# Mutating a minibinder against an archaeal DNA-binding protein

The target is a double-stranded DNA-binding protein, or possibly one domain of it, from an unclassified member of Candidatus Bathyarchaeota. Its binding site is mostly helical, with leucines, isoleucines and a valine lying among charged side chains.

Target sequence: MSDRELEALRQKKLMELKRLIQKREKEKTEEKRVDAQQILDRFLVGRAWEVLNAARAQYPQAARYVENALVKLITEGRIRKRISGEELYGLFRRLGVRVRLKTRIKILEHGKLKSLEEKIREQTSW

The 65-residue starting minibinder: SDEMLNLIVVEAARLPAEDAIRDGDAARLRRIGAVLDRLARLMPGRETPDVKDVRRMIEEGMARS

Predicted structure:
Amino acid sequence: MSDRELEALRQKKLMELKRLIQKREKEKTEEKRVDAQQILDRFLVGRAWEVLNAARAQYPQAARYVENALVKLITEGRIRKRISGEELYGLFRRLGVRVRLKTRIKILEHGKLKSLEEKIREQTSW
Amino acid sequence: SDEMLNLIVVEAARLPAEDAIRDGDAARLRRIGAVLDRLARLMPGRETPDVKDVRRMIEEGMARS
Repeated sequence: MSDRELEALRQKKLMELKRLIQKREKEKTEEKRVDAQQILDRFLVGRAWEVLNAARAQYPQAARYVENALVKLITEGRIRKRISGEELYGLFRRLGVRVRLKTRIKILEHGKLKSLEEKIREQTSW
Repeated sequence: SDEMLNLIVVEAARLPAEDAIRDGDAARLRRIGAVLDRLARLMPGRETPDVKDVRRMIEEGMARS
């Protein structure tokens, strides 16, 4: 068996192993996502989902970290109270993330304000 | 309420720090440290044990990067 044939077989085996590991990680991640949604449904009240969904759209990485933190702390029993939209908004503000909720039409029609909001989002790098 | 929010903030910082270490992203790890520094200035005095653990993890991750 030539050195080229041995190396090709080794690379094929490595790719197969990587595929299997990725498949198992994907399945585990999907199961965690369903459990997380059920937990959040029980604890987020009022406008909290509006705030979280806005954060998901505007700052997806920061929103993911906050979601994971909430799920973990609720599961551990360290958070036992429901979380309002005002509390969740204040939480993001503490992280330096300014979540934009529904804005009035005059704000969206002013290109200067929209450009400023985009610039602020780019500078809030999480 | 403030204690609960601070608990969530600290945990929300720990997860991205772990990810930044895993990804070798020293710049992001440094930015997370800056968030913790800002929180320490807003709450002068003692840091909770959770904050100290996250700060140490960041410092150790920075030393490896």

Each step mutates the best design so far and is compared with it. All structures and outcomes here are computed, with nothing measured in the lab.

## S1E/L15H

The binder's Ser1 hydrogen-bonds to target Glu87, while Leu15 in helix 1 rests against target Tyr65, Asn68 and Ala69. What do glutamate and histidine do in their places?

Predicted affinity stays about the same, and the starting design is kept. Glu1 grazes target Lys81, His15 keeps only Tyr65, and binder Ala12 loses target Leu95. The lost contacts appear to be dispensable.

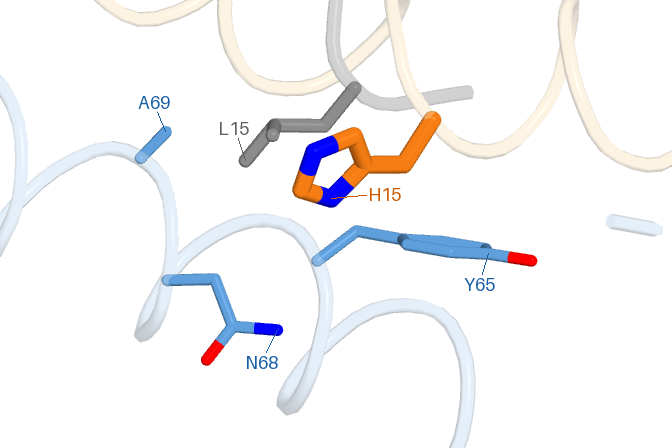
L15H beside target Tyr65, Asn68 and Ala69, with the old side chain gray, the new one orange and target residues blue. Dashes in these pictures mark polar contacts in a single prediction; some don't hold up in repeat predictions, and the text doesn't count them.

## E11Y/R28L

Glu11 in helix 1 lies against target Ala69, Lys72 and Leu73, forming a salt bridge with the lysine. Arg28 in helix 2 just brushes target Tyr65. How does the binder fare with both charges removed?

It is expected to be a weaker binder, and the pair is dropped. The model cannot place this variant reliably, so there are no contacts to read. Losing the salt bridge is a plausible cause, though neither mutation is isolated.

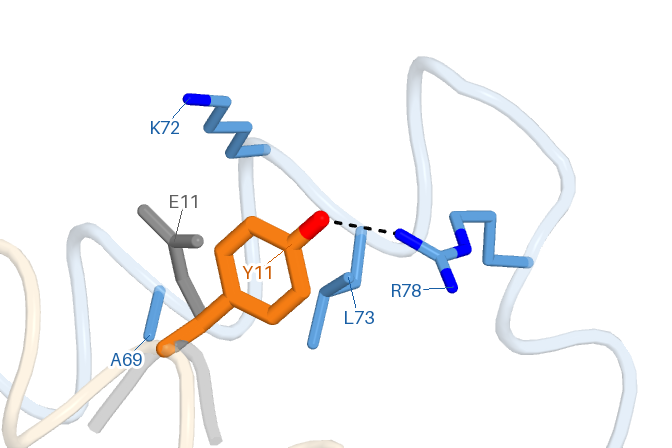
E11Y with target Ala69, Lys72, Leu73 and Arg78.

## D2N/P44G

Asp2, early in helix 1, forms a salt bridge with target Arg94, while the binder's loop residue Pro44 has no lasting target contact. What follows from asparagine and glycine here?

Predicted affinity rises, and both mutations are carried forward. Asn2 holds Arg94 through a hydrogen bond, and Gly44 stays off the target. A neutral amide may sit better near the target's acidic Glu87, or a more flexible loop may help the helices settle.

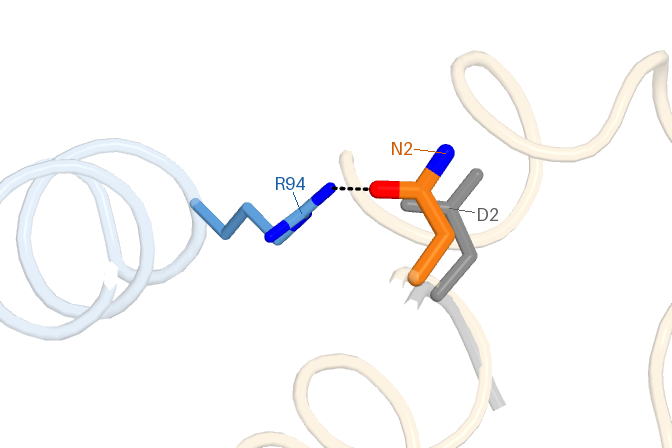
D2N beside target Arg94.

## R31K

Arg31 in the binder's helix 2 makes no consistent contact with the target. Does lysine change anything?

The swap is predicted to be tolerated, with no real gain, so arginine stays. Lys31 also stays clear of the target, and keeping the positive charge probably leaves the helix much as it was.

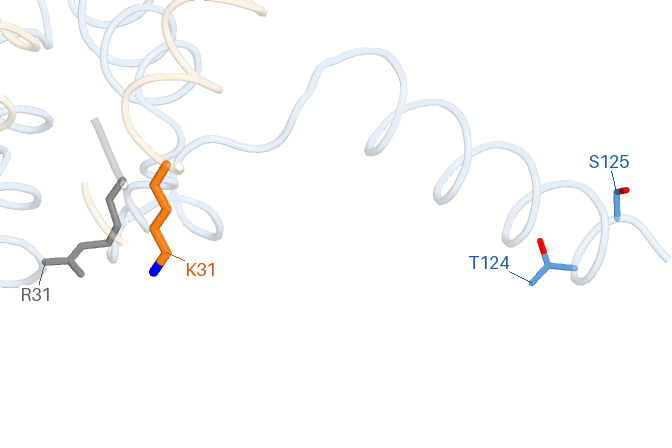
R31K with target Thr124 and Ser125.

## S1E/L5Y

Binder Ser1 now only skims target Glu87, and Leu5 in helix 1 sits against target Glu87 and Arg94. What happens with an acid at the tip and an aromatic ring a turn later?

The modelled interaction gets weaker, and neither is kept. Glu1 brings a negative charge near Glu87, and Tyr5 meets target Leu91 and Arg94. Binder Asn6 and Val9 both lose their hold on Arg94. Repulsion, bulk or both could be responsible.

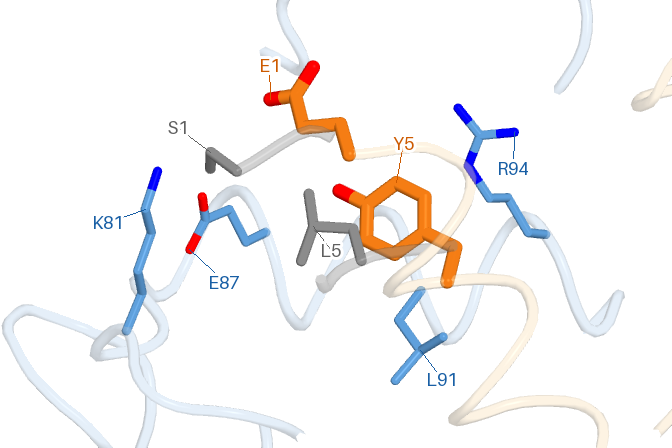
L5Y and S1E among target Lys81, Glu87, Leu91 and Arg94.

## L5E

The target neighbors of binder Leu5, Glu87 and Arg94, carry opposite charges. How does a glutamate do between them?

Predicted affinity falls, so leucine stays. Glu5 touches target Leu91 and forms a salt bridge with Arg94, but it also lies close to Glu87, and binder Asn2 loses its hydrogen bond to Arg94. The new ion pair apparently fails to cover these costs.

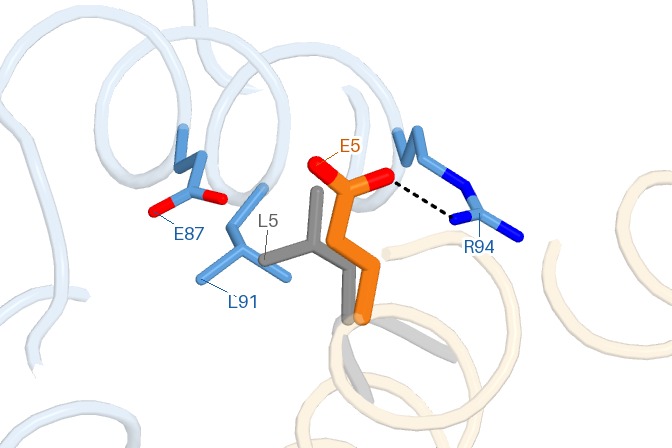
L5E with target Glu87, Leu91 and Arg94.

## L5W/A12Y

In helix 1, Leu5 contacts target Glu87 and Arg94, and Ala12 faces target Val66 and Leu95. What if both become large aromatics?

The variant is expected to be a far weaker binder and is set aside. Trp5 meets target Leu91 and Arg94, while Tyr12 adds target Ala62 and Tyr65 to alanine's partners. However, binder Asn2, Asn6 and Val9 all let go of Arg94, suggesting that the rings prop the helix out of position.

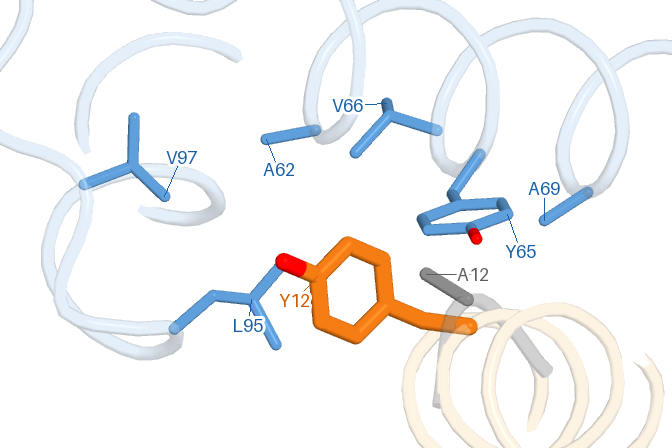
A12Y among target Ala62, Tyr65, Val66, Ala69, Leu95 and Val97.

## V9A

Val9 in helix 1 touches target Leu91, Arg94 and Leu95. What comes of changing it to alanine?

Predicted affinity rises sharply, making this the best design so far. Ala9 itself touches only Arg94, but Leu39 in the binder's helix 2 now reaches that arginine too. The smaller side chain probably lets the binder sit closer, and alanine also favors a helix more than valine does.

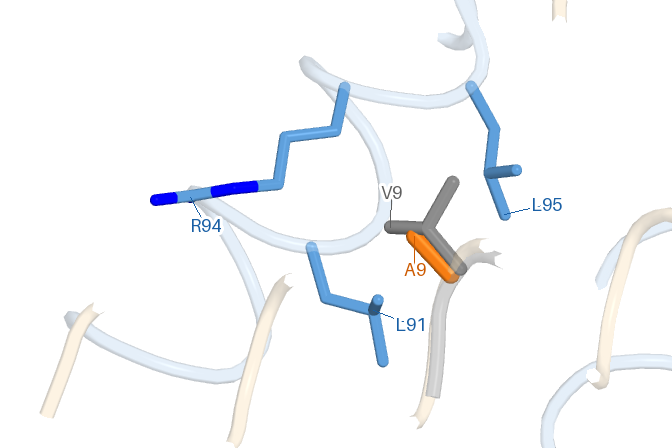
V9A facing target Leu91, Arg94 and Leu95.

## A9Y

Binder Ala9 has target Arg94 as its partner. How does tyrosine compare?

The modelled interaction gets much weaker, and alanine is retained. Tyr9 contacts target Leu91, Arg94 and Leu95 and hydrogen-bonds to the Arg94 backbone. Yet binder Leu5 and Leu39 lose Arg94, and binder Val35 loses Leu95. The ring seems to act as a wedge, making its own contacts at its neighbors' expense.

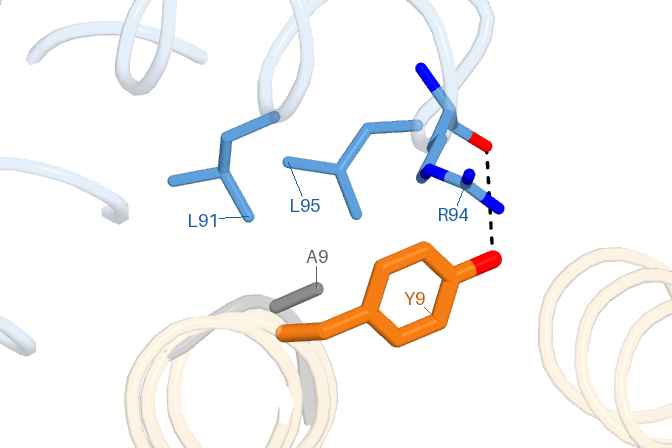
A9Y facing target Leu91, Arg94 and Leu95.

## L5Y/L7F

Along helix 1, Leu5 lies against target Glu87 and Arg94, and Leu7 against target Leu73 and Arg78. How do rings compare with these leucines?

This design is less likely to bind, by the model, so the leucines remain. Both rings keep the old partners, Tyr5 adds a hydrogen bond to Glu87, and binder Arg38 reaches target Arg93 and Gly96. Losses elsewhere may outweigh this: binder Met4 leaves target Ile79 and Ile83, and binder Arg28 loses a hydrogen bond to target Tyr65.

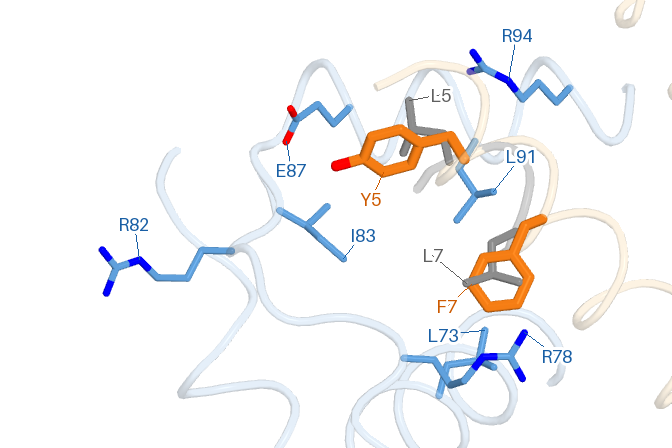
L5Y and L7F with target Leu73, Arg78, Arg82, Ile83, Glu87, Leu91 and Arg94.

## A12K/L39G

Ala12 in helix 1 sits against target Val66 and Leu95, and Leu39 in helix 2 against target Arg94. What do lysine and glycine bring?

The pair is predicted to be severely damaging and is discarded. No trustworthy binding arrangement emerges. Lysine would plausibly push a long, charged side chain into a hydrophobic patch, while glycine removes a contact and may loosen helix 2.

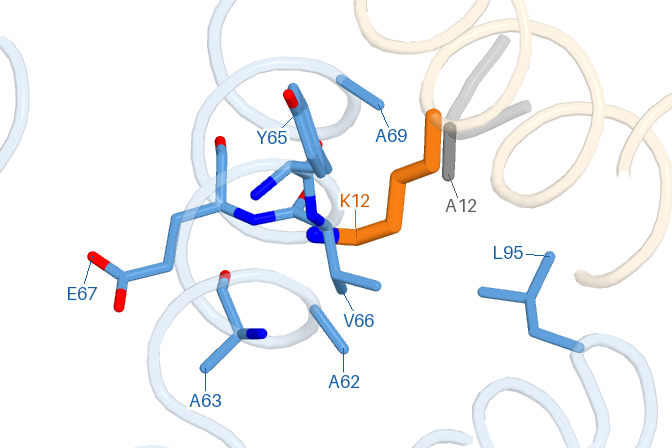
The A12K variant laid onto the earlier design's pose, near target Ala62, Tyr65, Val66, Ala69 and Leu95.

## R14S

Arg14 in helix 1 holds its positive charge near that of target Lys72. What does a small, neutral serine do?

Predicted affinity falls, so arginine is kept. Ser14 has no stable target contact, and binder Val35 loses target Leu95. Removing a like charge might have been expected to help, and the local contacts do not explain the result.

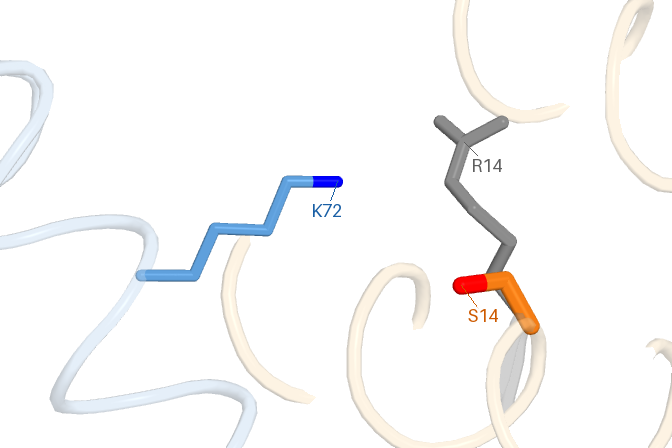
R14S near target Lys72.

## L5W

Binder Leu5 still rests on target Glu87 and Arg94. What does tryptophan do on its own?

The modelled interaction gets weaker, and the mutation is dropped. Trp5 adds target Ile83 and Leu91, and binder Arg38 gains target Arg93 and Gly96. Meanwhile, binder Met4 loses target Ile79 and Ile83, and binder Ala9 loses Arg94. The large ring probably displaces its neighbors.

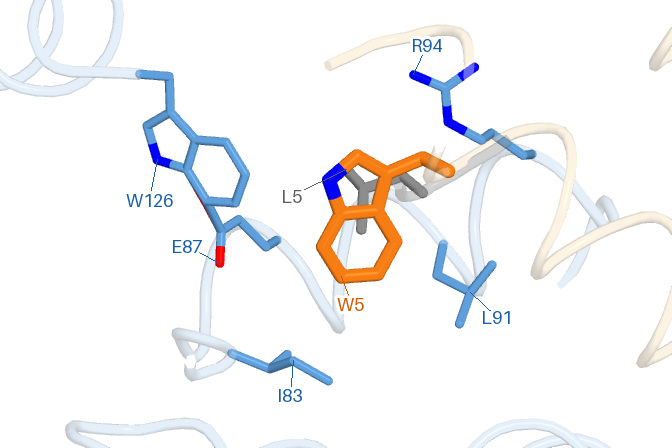
L5W among target Ile83, Glu87, Leu91, Arg94 and Trp126.

## A9L/D19F

Binder Ala9 touches target Arg94. Farther along helix 1, Asp19 lies against target Tyr65 and hydrogen-bonds to it. How do larger hydrophobic residues fare at these positions?

The variant is far less likely to bind, by the model, and is not kept. Leu9 adds target Leu91 and Leu95, while Phe19 hardly reaches Tyr65. Among other shifts, binder Val35 and Leu39 lose target Leu95 and Arg94. That echoes A9Y and suggests crowding, although the lost hydrogen bond may contribute.

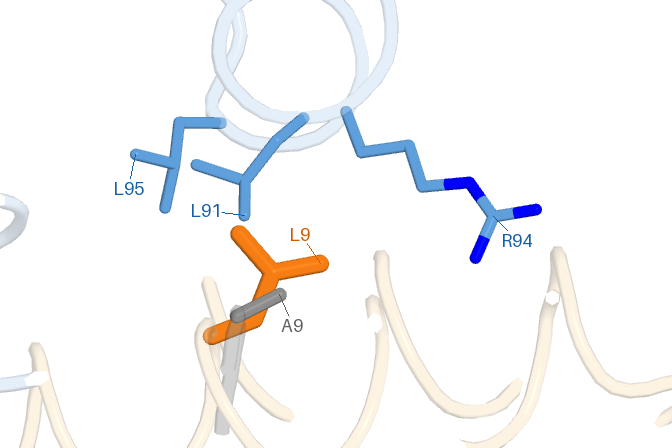
A9L facing target Leu91, Arg94 and Leu95.

## E11D/L15Y

Binder Glu11 pairs with target Lys72 and touches Ala69 and Leu73 beside it, while binder Leu15 meets target Tyr65 and Asn68. What about a shorter acid and a ring?

Predicted affinity is essentially unchanged, so the best design so far stands. Asp11 keeps the salt bridge and its other partners, Tyr15 adds Ala69, and binder Leu7 loses Leu73. Charge may matter more than length at position 11.

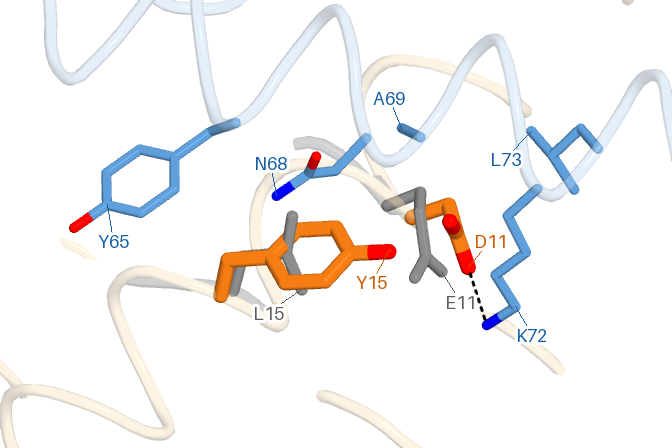
E11D and L15Y, with the old binder laid onto the new pose, beside target Tyr65, Asn68, Ala69, Lys72 and Leu73.

## A13L/M62L

Neither Ala13 in the binder's helix 1 nor Met62 in its helix 3 touches the target consistently. Does leucine at both positions matter?

The pair is predicted to be advantageous and is carried forward. Leu13 reaches target Leu95 and Trp126, while Leu62 stays off the interface. A wider hydrophobic contact is the likely reason, but an effect of Leu62 on the binder's fold cannot be excluded.

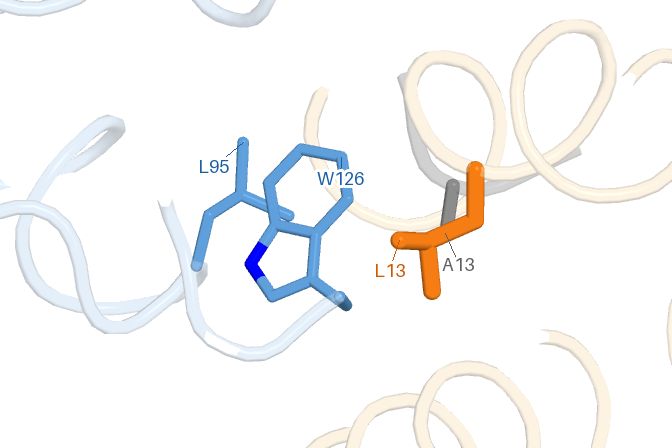
A13L with target Leu95 and Trp126.

## E11S/L39F

Binder Glu11 contacts target Ala69 and Leu73 alongside its salt bridge to Lys72, and binder Leu39 leans on target Arg94. Where do serine and phenylalanine leave the design?

It is expected to be a weaker binder, and both are dropped. Ser11 keeps Ala69 and Leu73 but loses Lys72. Phe39 stays on Arg94, which parts from binder Leu5, Asn6 and Ala9. Either the missing charge or the bulkier ring could account for this.

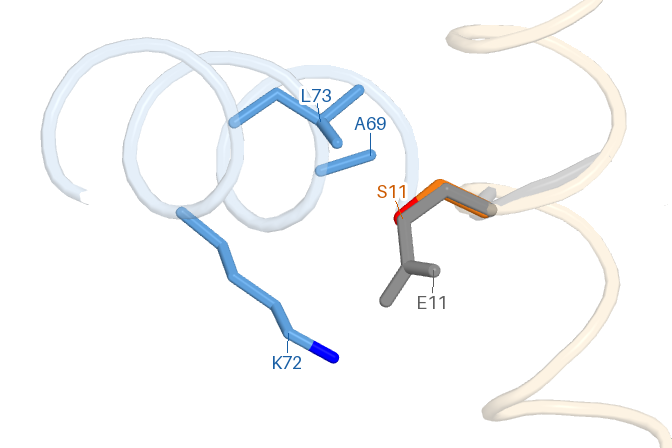
E11S beside target Ala69, Lys72 and Leu73.

## L7M/R38P

Leu7 in helix 1 contacts target Leu73 and Arg78, and Arg38 in helix 2 hydrogen-bonds to the backbone of target Arg94. What happens with methionine and proline?

The pair is predicted to be tolerated but brings no clear gain and is left out. Met7 keeps leucine's partners, Pro38 leaves the interface, and binder Ser1 and Met4 lose their target contacts. Since proline also tends to disrupt helices, the contacts do not explain why so little changes.

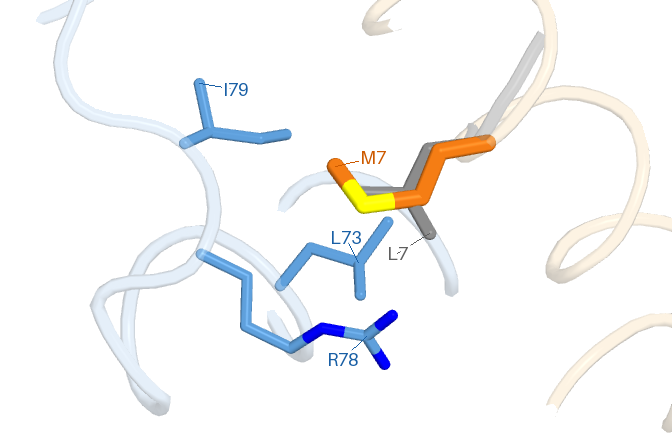
L7M with target Leu73, Arg78 and Ile79.

## D2N/V9A/A13L/P44G/M62L

The best design overall carries these five mutations. Its interface is modelled with confidence, and it is expected to be a far stronger binder than the starting design.

Final sequence: SNEMLNLIAVEALRLPAEDAIRDGDAARLRRIGAVLDRLARLMGGRETPDVKDVRRMIEEGLARS

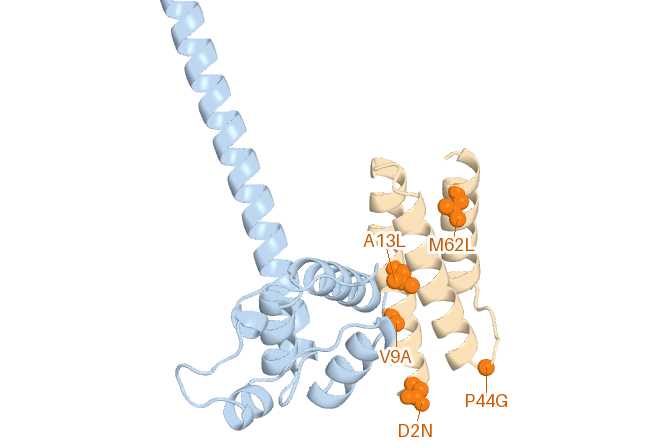
The final complex, with the target pale blue, the binder pale orange and side chains that differ from the start as orange spheres.

## What this target wants from a binder

The predictions favor a helix with a hydrophobic face of modest side chains. Binder Met4, Leu7 and Ile8 cover target Leu70, Leu73, Ile79, Ile83 and Leu91, and leucine is the preferred residue tried at position 5. Alanine at position 9 has the clearest support, apparently because it lets helix 2 reach the target. Ala12 and Leu13 are also favored, though only paired mutations test them.

Around that face, the model prefers an acid at position 11 opposite target Lys72. Binder Asn2 and Asn6 hydrogen-bond to target Arg94, and binder Asp19 and Arg28 to target Tyr65. Arginine does better than serine at position 14, while position 15 appears permissive.

The predictions argue against bulk at positions 9 and 12, and against rings or an acid at position 5. On this target, a larger side chain often gains contacts of its own while costing its neighbors theirs, particularly around target Arg94.